User: The target is an archaeal RpiB/LacA/LacB family sugar-phosphate isomerase.

Target sequence: MKKRVYIGADHRGFKLKNQLLEHLEKKYDVIDLGNTIYDKNDDYPIYATRVGLAVSEGKSFGILICGSGQGISIAANKVKGIRAALCENVKDAKLSRSDDDANIICLQGTTKLETAKKMIKTFIETKLKTKNKYKRRINQIKRLEK

Starting antibody Fv: VH: EVQLQESGPSLVKPSQTLSLTCSVTGDSITKDFWSWIRKFPGNKLEYMGYIYHRGSTLYHPSLKSRISITRDTSKNQYYLQLNSVTTEDTATYYCARYDQEYWGQGTSVTVSS VL: DIVLTQSPATLSVTPGDSVSLSCRASQSIVFFLHWYQQKSHESPRLLIKYVEKSVSGIPSRFSGSGSGTDFTLSINSVETEDFGMYFCQQPGIIYLTFGGGTKLEIK

Backbone model:
């Protein structure tokens, strides 16, 4: 059974999202939570919230894309249980997982497709480090949500 | 302009399979999500499920054992099959695009002996 | 399961009145709420999406507000063409649910 992955983007991430879908659905059970049509007036908090709620429910991974990635990552982090990381390269993706146990990767809409593929693969496959300090810090983040 | 039109039988006997067709014009069913929704006597609406533009389906849990949504992209049509119907499945059936700006006119289906 | 409860079940008004229709969710749906109008012998028509976002072609007298569990559709100065059924809907991830509806009728 393929691992479930949720993806969302506003109009500025729309093209990259669709390109990634062709690649990701070969390996994962990918659910596109929108936008599924191009709409220059759409609002990225809608997709951040949809992906965030889906990820928080099932211990799955999420992918969010907007123009800079900044707004969609900020919005996703307001959803309880979400640790969204804005990543610009593969190293960011690795560290967000190994050090911070991120569950959503956020990308800039301008990220090159081949780089985005590598970032997502690394994000999903990297495991949290086992040292107590990482667990402690993640628990402190969780307490902020109360 | 996007238009959806339901077609199929208006009368189905209990225990049989209800089969409906949604014909779509003005848009491709290979984009977006395409849904089936029904309205019971008494004006209660129930969302039945959808087919995702890449082919996967999602069904309401109460119907999961009986429902199938399929498509034929060459005809730009998608389909509802509901198995083992009872009189409780009597309703008006709508097809709709997921964003729900576009609905079919609805087709009335009665389940009766 | 998320249950949407609409009130009142029926609202009788005179054209020109301003009215508010209520939708309450059994648990927080944040801002994931749409409003639909359905007139006799017609399919539902989307009025407002995501609580307050207007839909092209919908008169400006329709507006939405609320968040979390409590949502309101407001109609400023009801017109004769506005009588009919109104439904709220939460567009969920796995499945969508509808409220039971409010009938807006002439007094």
């Amino acid at each position: 059974m393929k691992k479930r992955v949720y993806i969302g983007a506003d109009h500025r991430g729309f093209k990259l999202k669709n390109q990634l879908l062709e690649h990701l659905e070969k390996k994962y059970d990918v659910i596109d939570l929108g936008n599924t049509i191009y709409d220059k007036n759409d609002d990225y908090p809608i997709y951040a919230t949809r992906v965030g709620l889906a990820v928080s429910e099932g211990k799955s991974f999420g992918i969010l894309i907007c123009g800079s990635g900044q707004g969609i990552s900020i919005a996703a982090n307001k959803v309880k249980g979400i640790r969204a990381a804005l990543c610009e390269n593969v190293k960011d993706a690795k560290l967000s997982r190994s050090d911070d146990d991120a569950n959503i990767i956020c990308l800039q809409g301008t990220t090159k497709l081949e780089t985005a593929k590598k970032m997502i693969k690394t994000f999903i496959e990297t495991k949290l480090k086992t040292k107590n300090k990482y667990k402690r810090r993640i628990n402190q983040i969780k307490r902020l949500e109360k | 302009e996007v238009q959806l039109q339901e077609s199929g039988p208006s009368l189905v006997k209990p225990s049989q399979t209800l089969s409906l067709t949604c014909s779509v014009t003005g848009d491709s069913i290979t984009k977006d999500f395409w849904s089936w929704i029904r309205k019971f006597p008494g004006n209660k609406l129930e969302y039945m499920g959808y087919i995702y533009h890449r082919g996967s389906t999602l069904y309401h849990p109460s119907l999961k054992s009986r429902i199938s949504i399929t498509r034929d992209t060459s005809k730009n049509q998608y389909y509802l099959q509901l198995n083992s119907v009872t009189t409780e499945d009597t309703a008006t059936y709508y097809c709709a695009r997921y964003d729900q700006e576009y609905w079919g006119q609805g087709t009335s289906v009665t389940v009766s002996s | 399961d998320i249950v949407l409860t609409q009130s009142p079940a029926t609202l009788s008004v005179t054209p020109g009145d301003s009215v508010s229709l209520s939708c309450r969710a059994s648990q927080s749906i944040v801002f994931f709420l749409h409003w639909y109008q359905q007139k006799s012998h017609e399919s539902p028509r989307l009025l407002i999406k995501y609580v307050e976002k207007s839909v092209s072609g919908i008169p400006s007298r329709f507006s939405g507000s609320g968040s979390g569990t409590d949502f309101t559709l407001s109609i400023n100065s009801v017109e004769t063409e506005d009588f009919g059924m109104y439904f709220c809907q939460q567009p969920g991830i796995i499945y969508l649910t509808f409220g039971g509806g409010t009938k807006l009728e002439i007094k």

Expert: All structures and binding effects described here are computed predictions, not laboratory measurements.

User: Numbering each chain sequentially, with H: for heavy, L: for light and no prefix for the target, what does L:Phe32Leu do?

Expert: The phenylalanine in CDR-L1 rests against Thr49 and Arg50 on a target helix. With leucine, the design is predicted to bind better, so the swap stays. Leucine keeps both contacts and adds Leu53, while L:Val30 reaches Thr49, although L:Lys53 loses its bonds to Asn41 and Asp43. A smaller hydrophobic side chain probably fits this helix more easily.

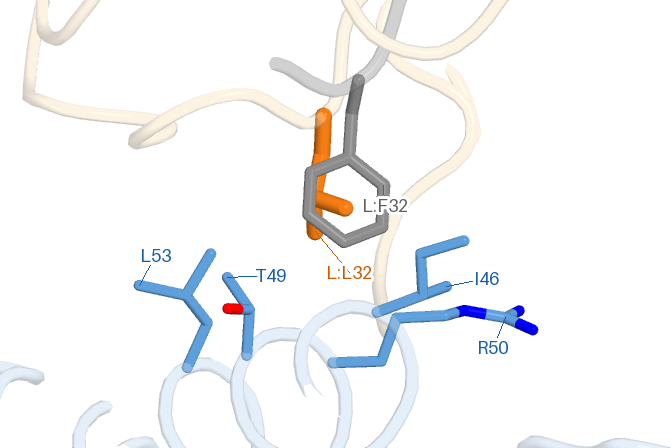
L:Phe32Leu beside Thr49, Arg50 and Leu53, with the old side chain gray, the new orange and target residues blue. Each close-up shows one of several predicted models, with close polar atoms joined by dashes; the description keeps to bonds found in a majority of the models.

User: What about H:Phe33Asp?

Expert: This CDR-H1 ring lies against Asp32 and Thr36. The variant is predicted to bind better and becomes the best design so far. Aspartate still touches Thr36 and also hydrogen-bonds to it, suggesting that this loop threonine prefers a polar partner.

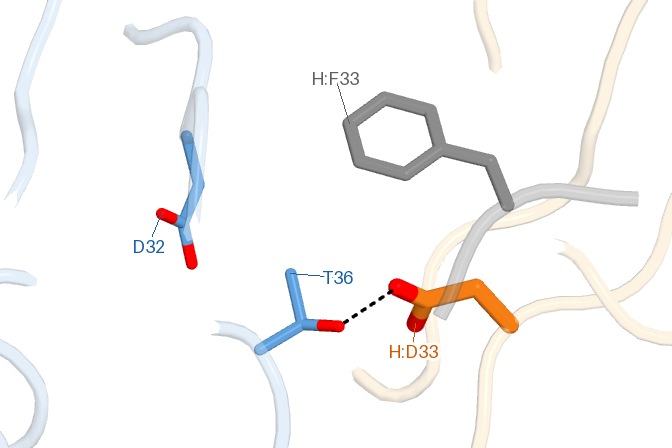
H:Phe33Asp near Asp32 and Thr36.

User: And L:Phe31Leu?

Expert: Here a CDR-L1 phenylalanine covers Pro45, Ile46 and Thr49. The leucine version is predicted to bind worse, so phenylalanine remains. Leucine reaches only Ile46, and new CDR-L3 contacts apparently cannot replace the broad ring's coverage.

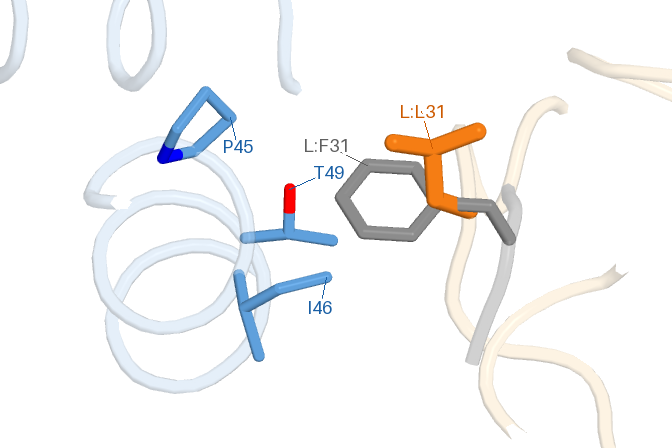
L:Phe31Leu with Pro45, Ile46 and Thr49.

User: The next step is L:Gly92Pro, in CDR-L3.

Expert: Glycine only grazes Arg50. With proline, the antibody is predicted to bind worse, and the swap is dropped. Its backbone hydrogen-bonds to Arg50, but H:Asp33 and H:Tyr52 lose their hydrogen bonds to Thr36 and Asp32. Stiffening this position may disturb how the heavy chain sits.

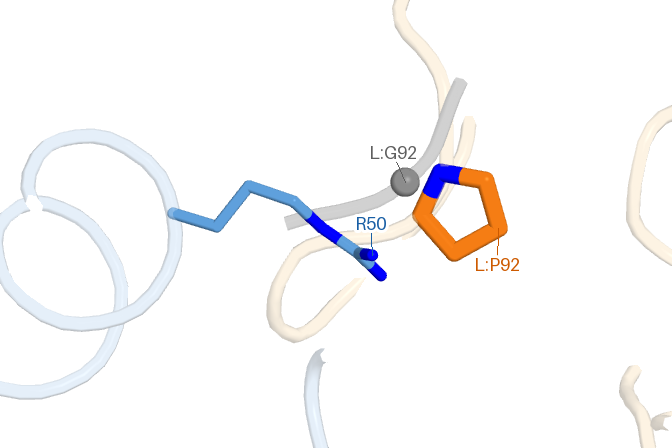
L:Gly92Pro next to Arg50.

User: How does L:Ile93Pro fare?

Expert: The isoleucine contacts Leu53 and Ala54. This design is predicted to bind better and is carried forward. Proline holds both contacts and adds Arg50, perhaps by fixing the loop in a shape that suits the helix.

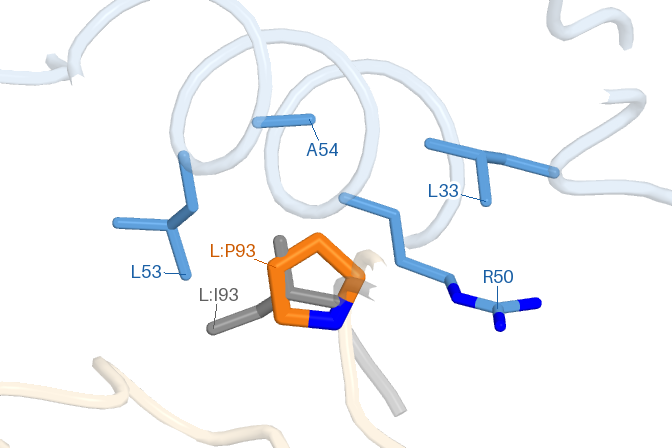
L:Ile93Pro among Arg50, Leu53 and Ala54.

User: What happens with L:Ser28Tyr, L:Leu32Pro and L:Tyr50Phe together?

Expert: Serine brushes Leu53, leucine meets Thr49 and Arg50, and the CDR-L2 tyrosine leans on Ile46. The combination is predicted to bind far worse and is discarded. Neither new aromatic ring finds a steady partner, proline hardly reaches Arg50, and the antibody shifts, losing heavy-chain hydrogen bonds. Lost helix packing is a plausible cause, but no single swap can be blamed.

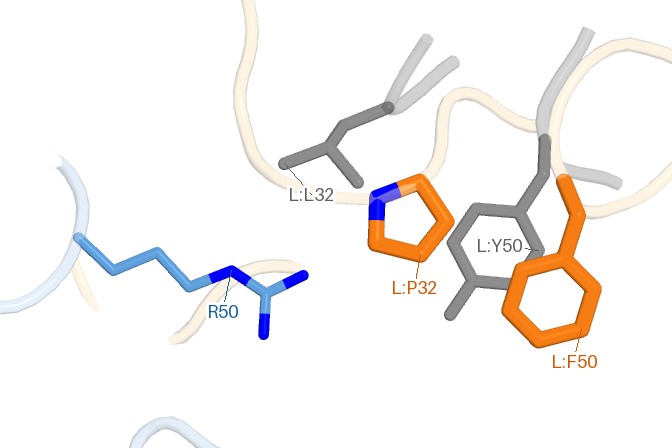
L:Leu32Pro and L:Tyr50Phe near Arg50, with the old binder overlaid on the new pose.

User: What does H:Tyr52Phe do?

Expert: This CDR-H2 tyrosine touches Asp32 and hydrogen-bonds to it. Without the hydroxyl, the design is predicted to bind far worse, so tyrosine stays. Phenylalanine settles against Ile31 instead, and H:Asp33 loses its Thr36 bond. Although H:His53 picks up Asp32, the hydroxyl seems important for positioning the heavy chain.

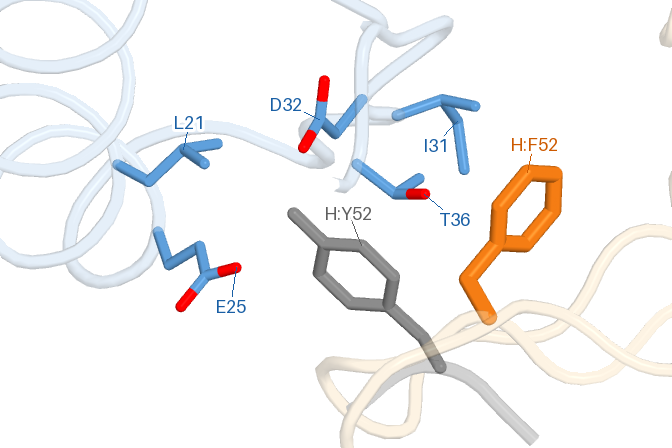
H:Tyr52Phe with Ile31, Asp32 and Thr36.

User: The next step combines H:Lys31Arg, H:Asp32Gly and L:Gly92Asn.

Expert: Both CDR-H1 residues skim Ile37, and the light-chain glycine's backbone now hydrogen-bonds to Arg50. Predicted to bind better, this becomes the best design so far. Arginine lies against Ile37, the new glycine grazes Thr36 and Ile37, and asparagine contacts Arg50 and bonds to its backbone. L:Tyr50 and L:Tyr95 gain hydrogen bonds to Arg50 and Glu57, while H:Tyr98 loses its Arg50 bond and L:Pro93 trades Leu53 and Ala54 for Leu33. The added contacts may explain the gain, but the swaps' shares cannot be separated.

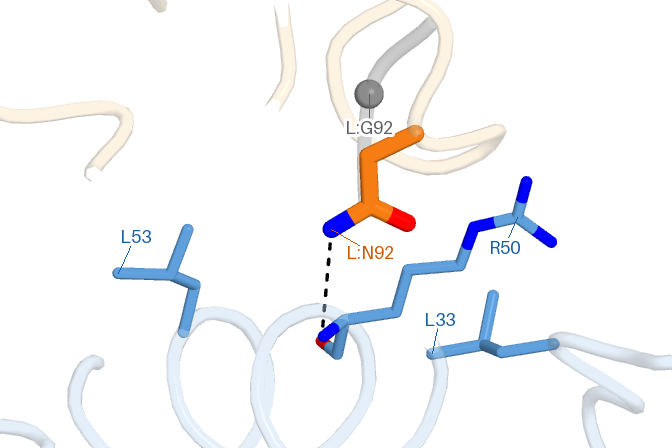
L:Gly92Asn beside Leu33, Arg50 and Leu53.

User: What if L:Leu32Phe is made now?

Expert: Leucine sits against Thr49 and Arg50. With the ring restored, the antibody is predicted to bind far worse, so leucine is kept. Phenylalanine adds Ile46, but L:Phe31 loses Thr49 and heavy-chain contacts with Thr36 break. Its bulk probably displaces its neighbors.

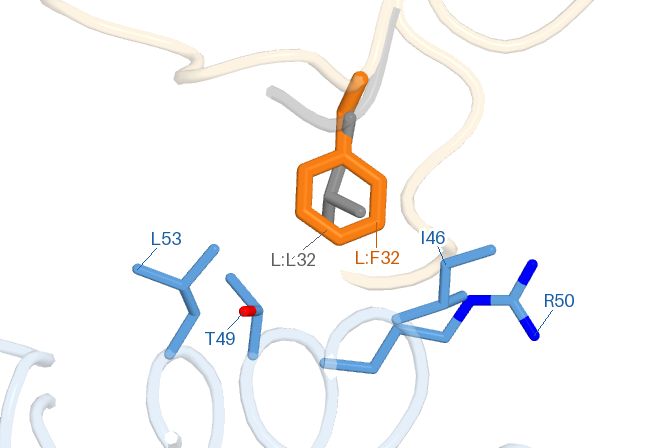
L:Leu32Phe with Ile46, Thr49 and Arg50.

User: And L:Tyr50Asn with L:Pro93Ile and L:Ile94Pro?

Expert: Tyrosine touches Ile46 and bonds to Arg50, proline meets Leu33, and isoleucine contacts Tyr6 and Ala54. This set is predicted to bind far worse and is left behind. The new isoleucine keeps Leu33 and the new proline meets Ala54 and Glu57, but asparagine has no lasting contact and the pose moves. Either the missing tyrosine or a reshaped CDR-L3 could be responsible.

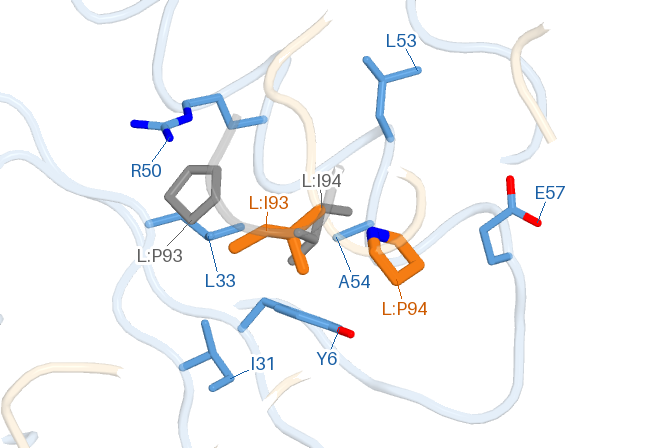
L:Pro93Ile and L:Ile94Pro near Tyr6, Leu33, Ala54 and Glu57.

User: How about H:Gly32Ala, H:Arg54Gln and H:Tyr98Asp?

Expert: Glycine lightly touches Thr36 and Ile37, the CDR-H2 arginine lies on Leu21 and forms a salt bridge with Glu25, and the CDR-H3 tyrosine has no stable partner. The result is predicted to bind worse, and none is kept. Alanine brushes Ile37, glutamine only skims Leu21, and aspartate holds nothing steadily. The lost salt bridge is the likeliest cause, though it is not tested alone.

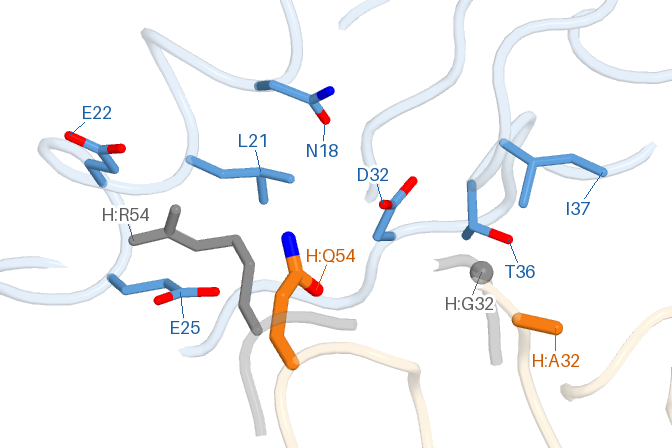
H:Arg54Gln and H:Gly32Ala with Leu21, Glu25, Thr36 and Ile37.

User: What comes of L:Tyr50Gly, L:Asn92Glu and L:Tyr95Arg?

Expert: L:Tyr50 engages Ile46 and Arg50, L:Asn92 holds Arg50, and L:Tyr95 hydrogen-bonds to Glu57 and the Leu53 backbone. Against the best design so far, this one is predicted to bind far worse and is rejected. Arginine forms a salt bridge with Glu57, but glycine loses touch, glutamate lands on Leu53 near the like-charged Glu57, and the antibody repositions. Repulsion and lost Arg50 contacts may both contribute.

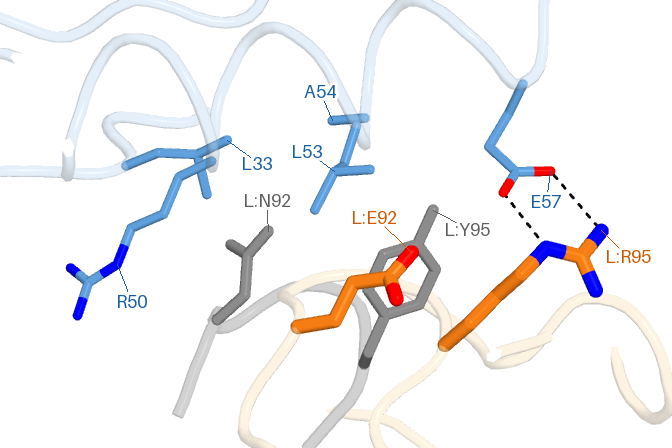
L:Asn92Glu and L:Tyr95Arg around Arg50, Leu53 and Glu57.

User: What does H:His53Ser change?

Expert: This CDR-H2 histidine only just reaches Asp32 and Thr36. The variant is predicted to bind about as well, and histidine stays. Serine makes no consistent contact, so those glancing touches probably matter little.

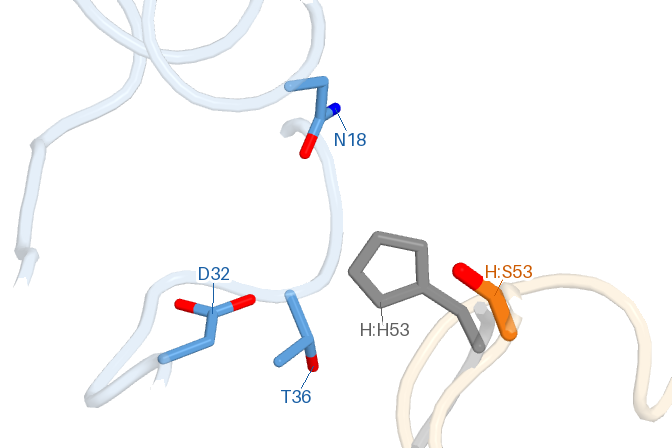
H:His53Ser near Asn18, Asp32 and Thr36.

User: And L:Tyr95Ser?

Expert: The tyrosine rests on Glu57, bonding to it and to the Leu53 backbone. Predicted binding is about the same, and tyrosine is retained. Serine keeps none of those interactions, so the contacts do not explain this result.

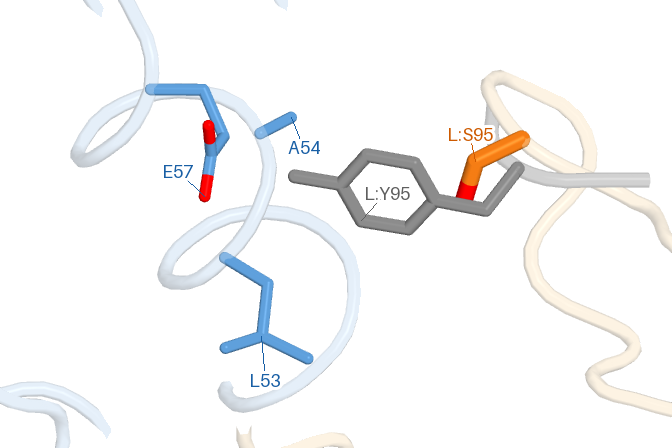
L:Tyr95Ser beside Leu53, Ala54 and Glu57.

User: How does L:Ile29Tyr turn out?

Expert: This CDR-L1 isoleucine has only a faint contact with Leu53. With tyrosine, the design is predicted to bind far worse, so the swap is dropped. The ring presses against Leu53, but L:Val30 loses Thr49, and H:Asp33 and H:Tyr52 lose interactions with Thr36. The extra bulk may tilt the antibody.

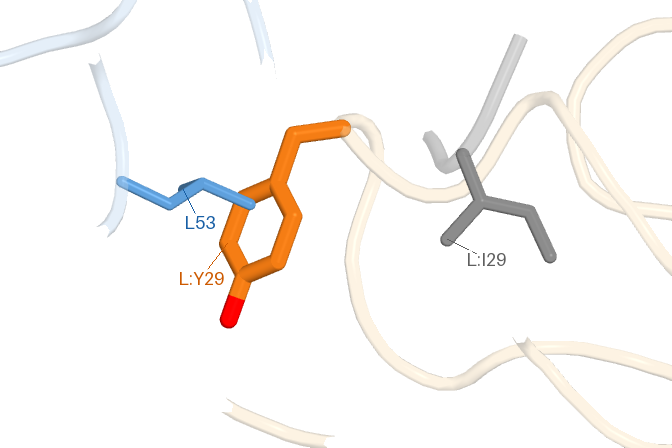
L:Ile29Tyr by Leu53, with the old binder overlaid on the new pose.

User: Which design is best overall, and what does this target want?

Expert: The best carries H:Lys31Arg, H:Asp32Gly, H:Phe33Asp, L:Phe32Leu, L:Gly92Asn and L:Ile93Pro, and is predicted to bind far better than the start.

Final sequence: VH: EVQLQESGPSLVKPSQTLSLTCSVTGDSITRGDWSWIRKFPGNKLEYMGYIYHRGSTLYHPSLKSRISITRDTSKNQYYLQLNSVTTEDTATYYCARYDQEYWGQGTSVTVSS VL: DIVLTQSPATLSVTPGDSVSLSCRASQSIVFLLHWYQQKSHESPRLLIKYVEKSVSGIPSRFSGSGSGTDFTLSINSVETEDFGMYFCQQPNPIYLTFGGGTKLEIK

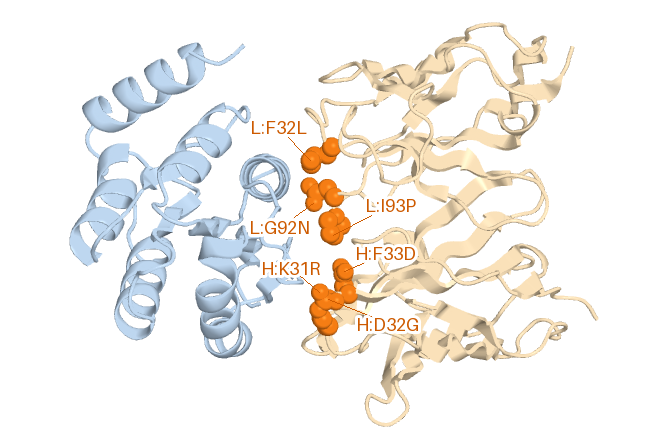
The final complex, with the target pale blue, the binder pale orange and changed side chains as orange spheres.

The predictions favor a light chain fitted to the helix around Thr49 and Arg50: a broad ring at L:31, leucine at L:32 and proline at L:93. L:Tyr50 and L:Asn92 add hydrogen bonds to Arg50, though neither is tested alone.

On the heavy chain, they favor polar partners: aspartate at H:33 for Thr36, tyrosine with its hydroxyl at H:52, and probably arginine at H:54 for Glu25. H:53 and L:95 tolerate serine.

They disfavor aromatic bulk at L:29 or L:32, proline at L:92, and possibly negative charge near Glu57. A new local contact seems a poor trade when it loosens the heavy chain's hold on Thr36.